Interviewer: A phenylalanine sits on one helix of our target, a bacterial GGDEF domain-containing protein, with greasy and charged side chains around it. We start with a 90-residue minibinder.

The target sequence is: MAYPAGGSIVESGVDRILTREVFLHFLDLEVKRSRRYQNFFSVLVLKLDELPNQDNGVGLQACRGRLTRLLAEEMRDSDILGAVGEKTLAVILPYADLMAGGNTRSRFESSLHFYDFSRDGFRVVIEQFCFPKDGTDTSDLFRKVVGIDILSQR

The starting binder is: QQLERLMRKLLKFFKNLNYKAAKHIYRIFKRYYEDLKEDLEEFKENARDYEDGDEEDDEEYYAMELEEYESILKLANKYIKKKKKEEKSQ

In silico complex, binder last:
């Protein structure tokens, strides 16, 4: 029954993308660890905004796959990538305070600008949330990561 | 009840990953486990300097978390070995 949809054959960064539920588990683990050691970490949230007057001919799924592959090239082994919404990816950056997370965000933005997702009909917007500044428990931080739009997606 | 629900999610999680992705996730879990294990050892060394009833509760908390990680790592390792065999058989 379970078809890992040829995932065992695919060698791209698409294989590193976690489901929303699994990502939440890792977020919880990182919060617990960071509380224990009084460390910081960041979460980068990448949203695919549809451009106006576009048919989105490439398709959301293909665009997400391309974005995931680009992120995998920029991510460290310790970084954790998850699909937190249909048009939303998130990356946990362990041990990244506000400045270090910001540097990573800028690096991602530079790489994404080079590839020009606008030809695919999308714009990628990146937001950064930092523990504990932007949330002191998992639920609080996760709500910010998935945003209000996830509530309408039931 | 909660543990059973977590285990079912983890089972589905690893079943849906290819070999490479499963190994990546295993390494992340193992890192968290090793960090926690080191913390418990350090906690035991410091706790010997102070007598405290709360100390026993904290040690039990660490032990429970370590057992949870061990269960996850065993399950993940089992699926990784299974996936490696499947790739060799192709």
């Amino acid at each position: 029954m379970a078809y890992p949809a040829g995932g065992s054959i695919v060698e791209s960064g698409v294989d590193r993308i976690l489901t929303r539920e699994v990502f939440l588990h890792f977020l919880d683990l990182e919060v617990k660890r960071s509380r224990r050691y009084q460390n910081f970490f960041s979460v980068l949230v990448l949203k695919l905004d549809e451009l106006p007057n576009q048919d989105n001919g490439v398709g959301l799924q293909a665009c997400r796959g391309r974005l995931t592959r680009l992120l995998a090239e920029e991510m460290r082994d310790s970084d954790i990538l998850g699909a937190v919404g249909e048009k939303t990816l998130a990356v946990i950056l362990p041990y990244a305070d506000l400045m270090a997370g910001g540097n990573t965000r800028s690096r991602f933005e530079s790489s994404l600008h080079f590839y020009d997702f606008s030809r695919d009909g999308f714009r990628v917007v990146i937001e950064q949330f930092c523990f504990p500044k932007d949330g002191t428990d998992t639920s609080d931080l996760f709500r910010k990561v998935v945003g209000i739009d996830i509530l309408s997606q039931r | 009840q909660q543990l059973e629900r977590l285990m079912r999610k983890l089972l589905k999680f690893f079943k849906n990953l290819n070999y490479k992705a499963a190994k990546h996730i295993y390494r992340i879990f193992k890192r968290y486990y090793e960090d926690l294990k080191e913390d418990l050892e350090e906690f035991k060394e410091n706790a010997r300097d102070y007598e405290d009833g709360d100390e026993e509760d904290d040690e039990e908390y660490y032990a429970m978390e370590l057992e949870e990680y061990e269960s996850i790592l065993k399950l993940a390792n089992k699926y990784i070995k299974k996936k490696k065999k499947e790739e060799k058989s192709q």

What kind of evidence do we have?

Designer: Every structure and every effect on binding is computed from a model of the interface, not measured. The phenylalanine is target F26, and the starting binder has no reliable placement against the target. Each variant is compared with the parent sequence, the best design up to that point.

Interviewer: Could F to T at position 29 give the binder a tighter hold?

Designer: Yes, a tighter predicted hold, and it becomes the parent sequence. The binder now settles into a position, with T29, on its second helix, just grazing target F26. So faint a contact explains little. Perhaps removing the bulky ring lets the helix approach.

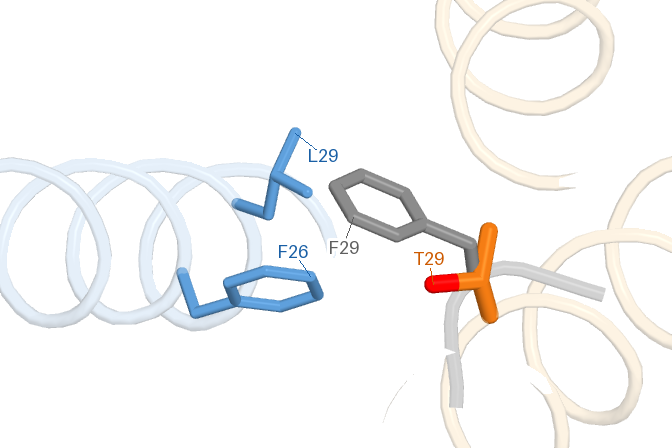
F to T at position 29 near target F26 and L29, with the old side chain gray, the new one orange and target residues blue. Only one of the repeated predictions is pictured each time, with dashes for its possible hydrogen bonds; a bond that most other predictions lack is treated as absent in the text.

Interviewer: How would you classify Y to N at position 69?

Designer: Strongly affinity-reducing in the prediction, so it is dropped. Y69, on the binder's third helix, rests against target L29, and with asparagine there is no dependable pose. A small polar amide may be a poor substitute for a ring that can cover a leucine or brace the binder's own helices.

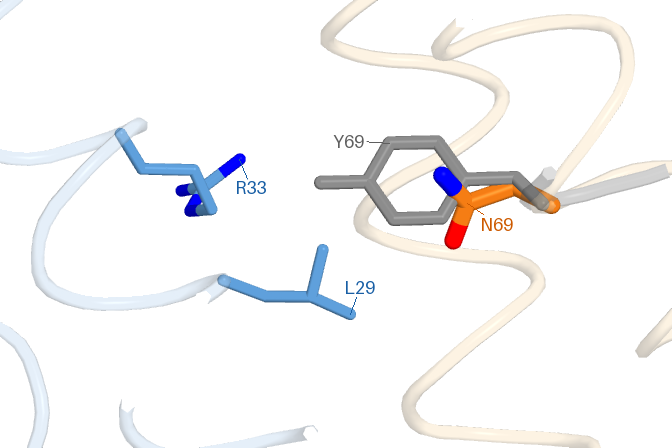
Y to N at position 69, overlaid on the earlier pose, with target L29 and R33.

Interviewer: What is the effect of K to S at position 20 with A to Q at position 21?

Designer: Negative for predicted affinity, and neither is kept. Both sit on the second helix and meet target D15, binder K20 through a salt bridge and binder A21 through a backbone hydrogen bond. The variant has no trustworthy placement, and I can't tell which edit is responsible.

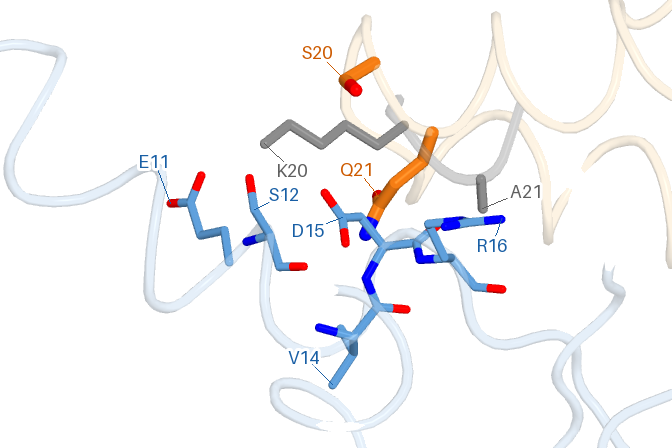
K to S at position 20 and A to Q at position 21, overlaid on the earlier pose, near target V14, D15 and R16.

Interviewer: Better, worse or a tie for K to N at position 20 with Y to F at position 61?

Designer: Better in the model, and both join the parent sequence. Binder N20 still lies against target D15, with a hydrogen bond replacing the salt bridge, so a positive charge there seems dispensable. Binder N18 also gains a hydrogen bond to that aspartate, and binder F13 reaches target V22. Position 61, on the third helix, makes no lasting contact with either ring, but the pair can't be separated for credit.

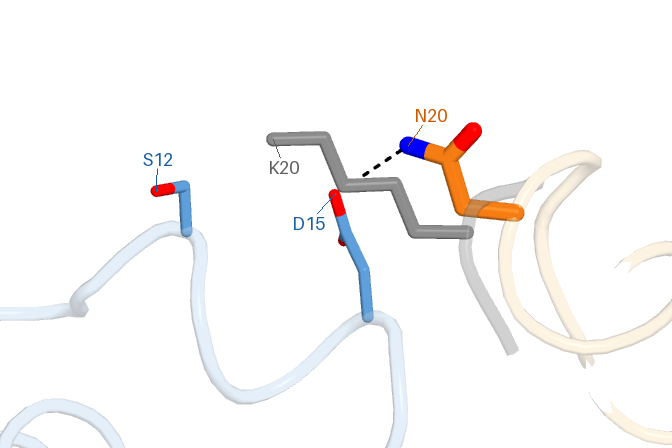
K to N at position 20, with target S12 and D15.

Interviewer: Could F to H at position 13 tighten the hold?

Designer: Yes, the modelled hold is tighter, and the edit stays. On the first helix, binder F13 lies across target L18, T19 and V22, whereas histidine leans on target E21. Binder L17 now covers target L18 and V22, and binder L10 meets target H25, though binder I28 leaves target F26. A polar ring plausibly suits the glutamate while leucine takes over the greasy patch.

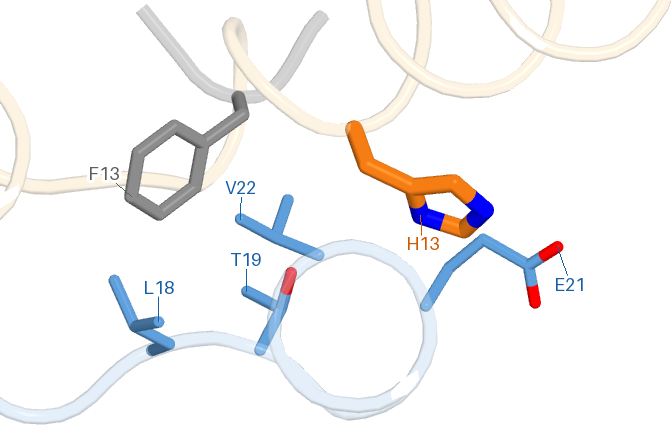
F to H at position 13, with target L18, T19, E21 and V22.

Interviewer: Classify the combination of L to K at position 10, R to Q at position 31 and E to K at position 68.

Designer: Predicted to be sharply affinity-reducing, so all are discarded. In the parent sequence, binder L10 nestles against target V22 and H25, and binder R31 brushes target D77 and S78. Binder E68 hydrogen-bonds to target H25, rests on target L29 and forms a salt bridge with target K32. The variant has no convincing pose. A charge in a greasy spot or a lysine facing a lysine could each hurt, but neither is isolated.

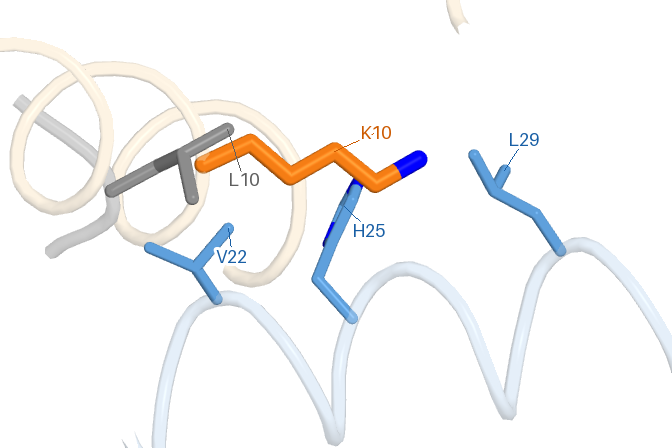
L to K at position 10, overlaid on the earlier pose, with target V22, H25 and L29.

Interviewer: What about H to N at position 24 together with Y to N at position 69?

Designer: The computed effect is strongly negative, and the parent sequence stands. Binder H24, on the second helix, lies against target R16 and hydrogen-bonds to the backbone of target D77. Asparagine stays on that arginine and bonds to its backbone instead, while binder N69 only skims target L29. The binder shifts, gaining some contacts but losing those of its L10, H13 and L17 with target H25, E21 and L18. Either edit could contribute.

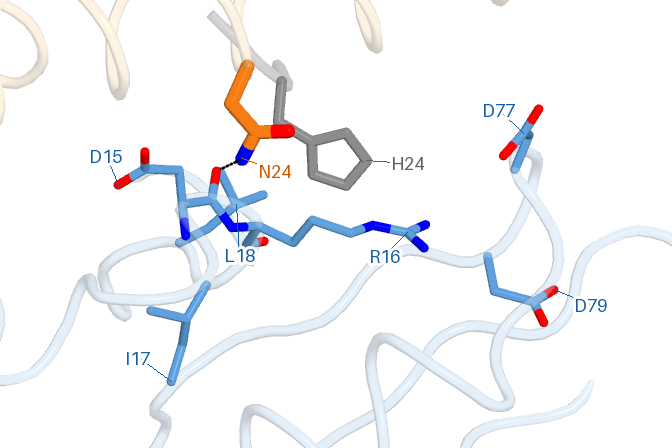
H to N at position 24, with target R16, L18 and D77.

Interviewer: How do you tag D to H at position 35?

Designer: A predicted tie, so the aspartate stays. Binder D35, further along the second helix, hardly reaches target R33 and Y37. Histidine does settle against that tyrosine, but the added contact brings no evident benefit.

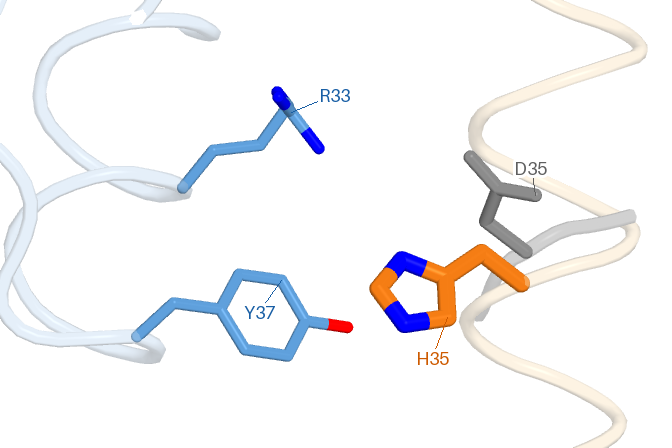
D to H at position 35, with target R33 and Y37.

Interviewer: Could K to D at position 23 with E to D at position 68 improve the grip?

Designer: No, a far looser grip is expected, and neither is kept. Binder position 23 has no stable target contact before or after. At position 68, aspartate keeps the charge but loses the glutamate's contacts with target H25, L29 and K32, probably because it is shorter. Binder L10 and L36 also lose contacts, although binder R27 gains a salt bridge to target D77. Reach may matter here, but the charge reversal at position 23 could share the blame.

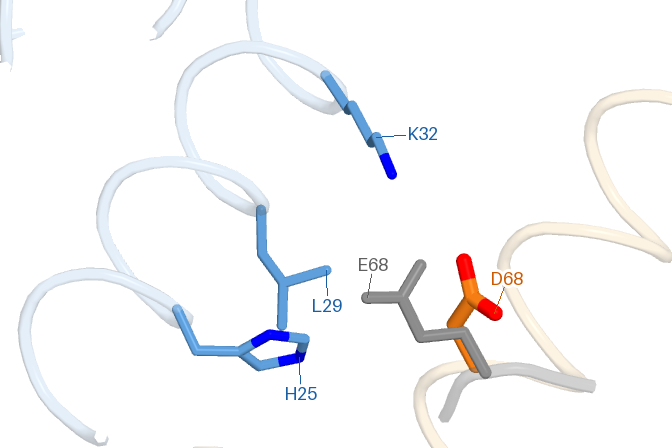
E to D at position 68, with target H25, L29 and K32.

Interviewer: Where do you class L to K at position 6 with H to N at position 24?

Designer: Affinity-reducing by the model, so it is set aside. Binder L6, on the first helix, rests on target H25. Lysine there makes a salt bridge with target D28 but comes near the like charge of target K32. Binder N24 only grazes target R16, D77 and D79, and binder E68 comes off target L29. The new salt bridge apparently doesn't cover the losses.

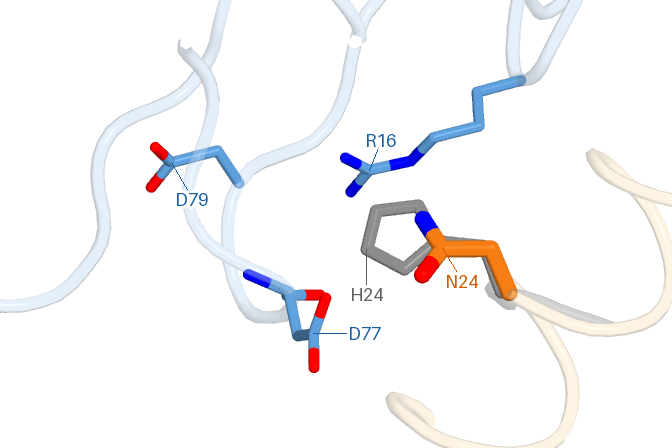
H to N at position 24, with the old binder overlaid on the new pose, near target R16, D77 and D79.

Interviewer: And the effect of H to N at position 24 alone?

Designer: Strongly negative in the prediction, so histidine stays. Again the hydrogen bond moves from the backbone of target D77 to that of target R16, and the binder shifts. It gains contacts with target V22, F26 and L29, but binder L17 and N18 lose their partners. This edit is enough to do harm by itself, perhaps because the ring fills the space between the target's loops better than an amide does.

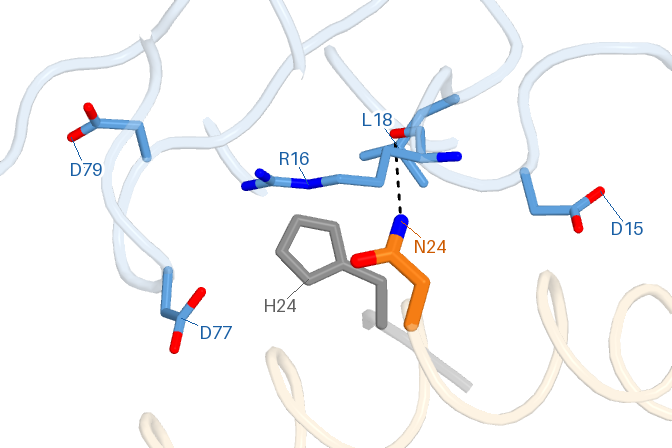
H to N at position 24, with target D15, R16, L18 and D77.

Interviewer: Tag the variant with A to L at position 21, I to A at position 25 and D to K at position 52.

Designer: Better, as modelled, and all three enter the parent sequence. Binder position 21 moves from target R16 onto target L18, which binder I25 covers in the old pose, while the smaller A25 keeps only target F26. Position 52, in a binder loop, has no consistent contact either way. The pose shifts, bringing binder L3, L6 and M7 onto target K32, D28 and L29. Binder L17 leaves target L18, and binder N18 and H24 lose their bonds to the backbones of target D15 and D77. Moving bulk one helical turn may improve the fit, though no single edit can claim the gain.

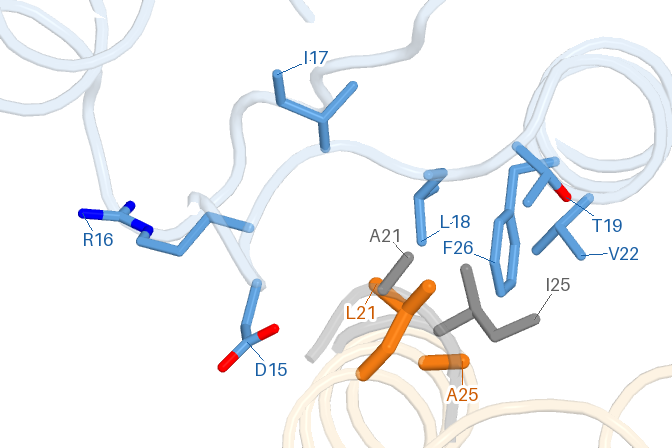
A to L at position 21 and I to A at position 25, with target R16, L18 and F26.

Interviewer: Could H to N at position 24 with D to H at position 35 tighten the hold?

Designer: No, the predicted hold is much looser, and both are dropped. Binder H24 now lies against target R16 and L18 and bonds to the arginine's backbone. Asparagine adds a bond to the backbone of target D15 but loses the leucine. Binder H35 trades the aspartate's salt bridge with target R33 for contact with target Y95. Binder L3, D39 and E65 lose contacts too. Either edit may cost something, but extra hydrogen bonding doesn't rescue the variant.

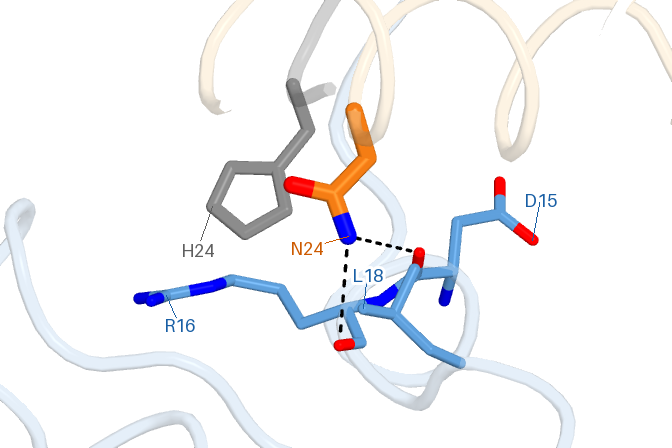
H to N at position 24, with target D15, R16 and L18.

Interviewer: How would you classify L to M at position 3?

Designer: Neutral for computed affinity, so leucine stays. Binder L3, early in the first helix, leans on target K32. Methionine keeps that contact and reaches target L29, while binder L6 picks up target H25. Either greasy side chain seems adequate.

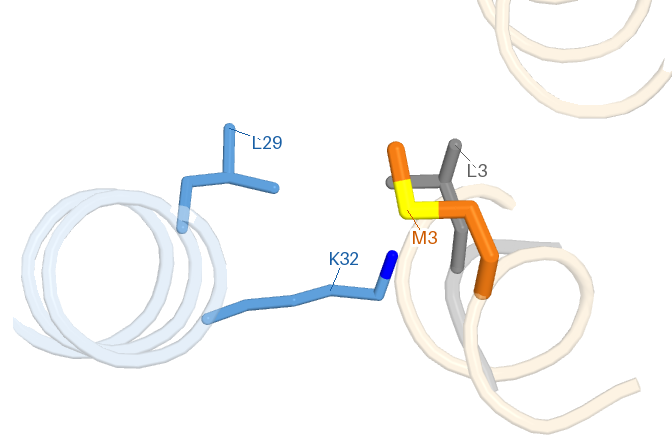
L to M at position 3, with target L29 and K32.

Interviewer: What is the effect of Y to N at position 69 on this parent sequence?

Designer: Strongly negative for predicted affinity, and it is not kept. Binder Y69 now only brushes target L29, yet with asparagine the model finds no reliable pose. The contacts don't explain so large a loss. The ring may help hold the binder in shape.

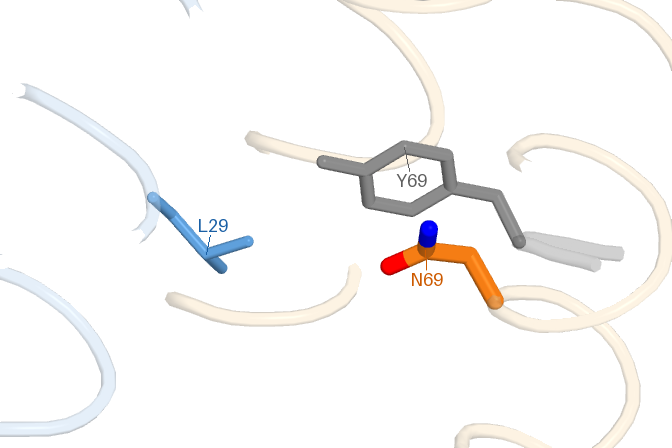
Y to N at position 69, with target L29.

Interviewer: Which design comes out best overall?

Designer: The parent sequence as it stands, which is predicted to bind far better than the start and has a confidently modelled interface. It carries H13, N20, L21, A25, T29, K52 and F61.

Its sequence is: QQLERLMRKLLKHFKNLNYNLAKHAYRITKRYYEDLKEDLEEFKENARDYEKGDEEDDEEFYAMELEEYESILKLANKYIKKKKKEEKSQ

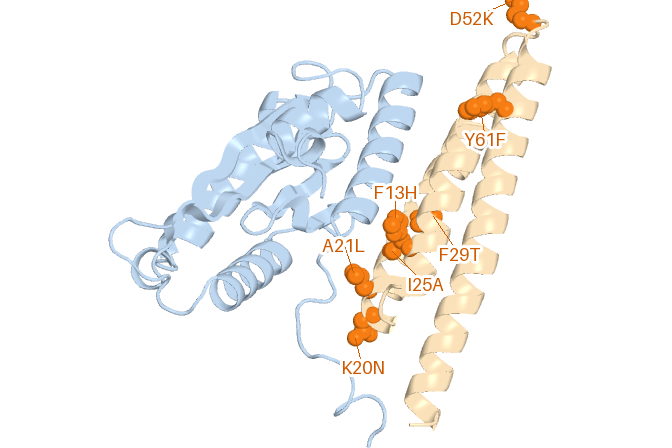
The final complex, with the target pale blue, the binder pale orange and side chains that differ from the start as orange spheres.

Interviewer: So what does this target want from a binder?

Designer: The predictions favor a helix laid across the greasy patch of target L18, F26 and I80. Binder L21, A25 and I28 supply nonpolar side chains there, and binder Y32 spans target F26, L29, R33 and I80 while hydrogen-bonding to target E30. Alongside, binder L3, L6, M7 and L17 cover target K32, D28, L29 and V22.

At the edges they favor polar partners: binder H13 by target E21, binder N20 by target D15, and the ring of binder H24 against target R16 and L18. Acidic binder D35 and E65 pair with target R33 and K32, and binder D39 and Y62 hydrogen-bond to target Y37.

They disfavor asparagine at binder positions 24 and 69, and prefer threonine to phenylalanine at position 29. Shortening or reversing the charge of binder E68, or putting lysine at binder position 6 or 10, also looks risky, though those edits appear only in combinations.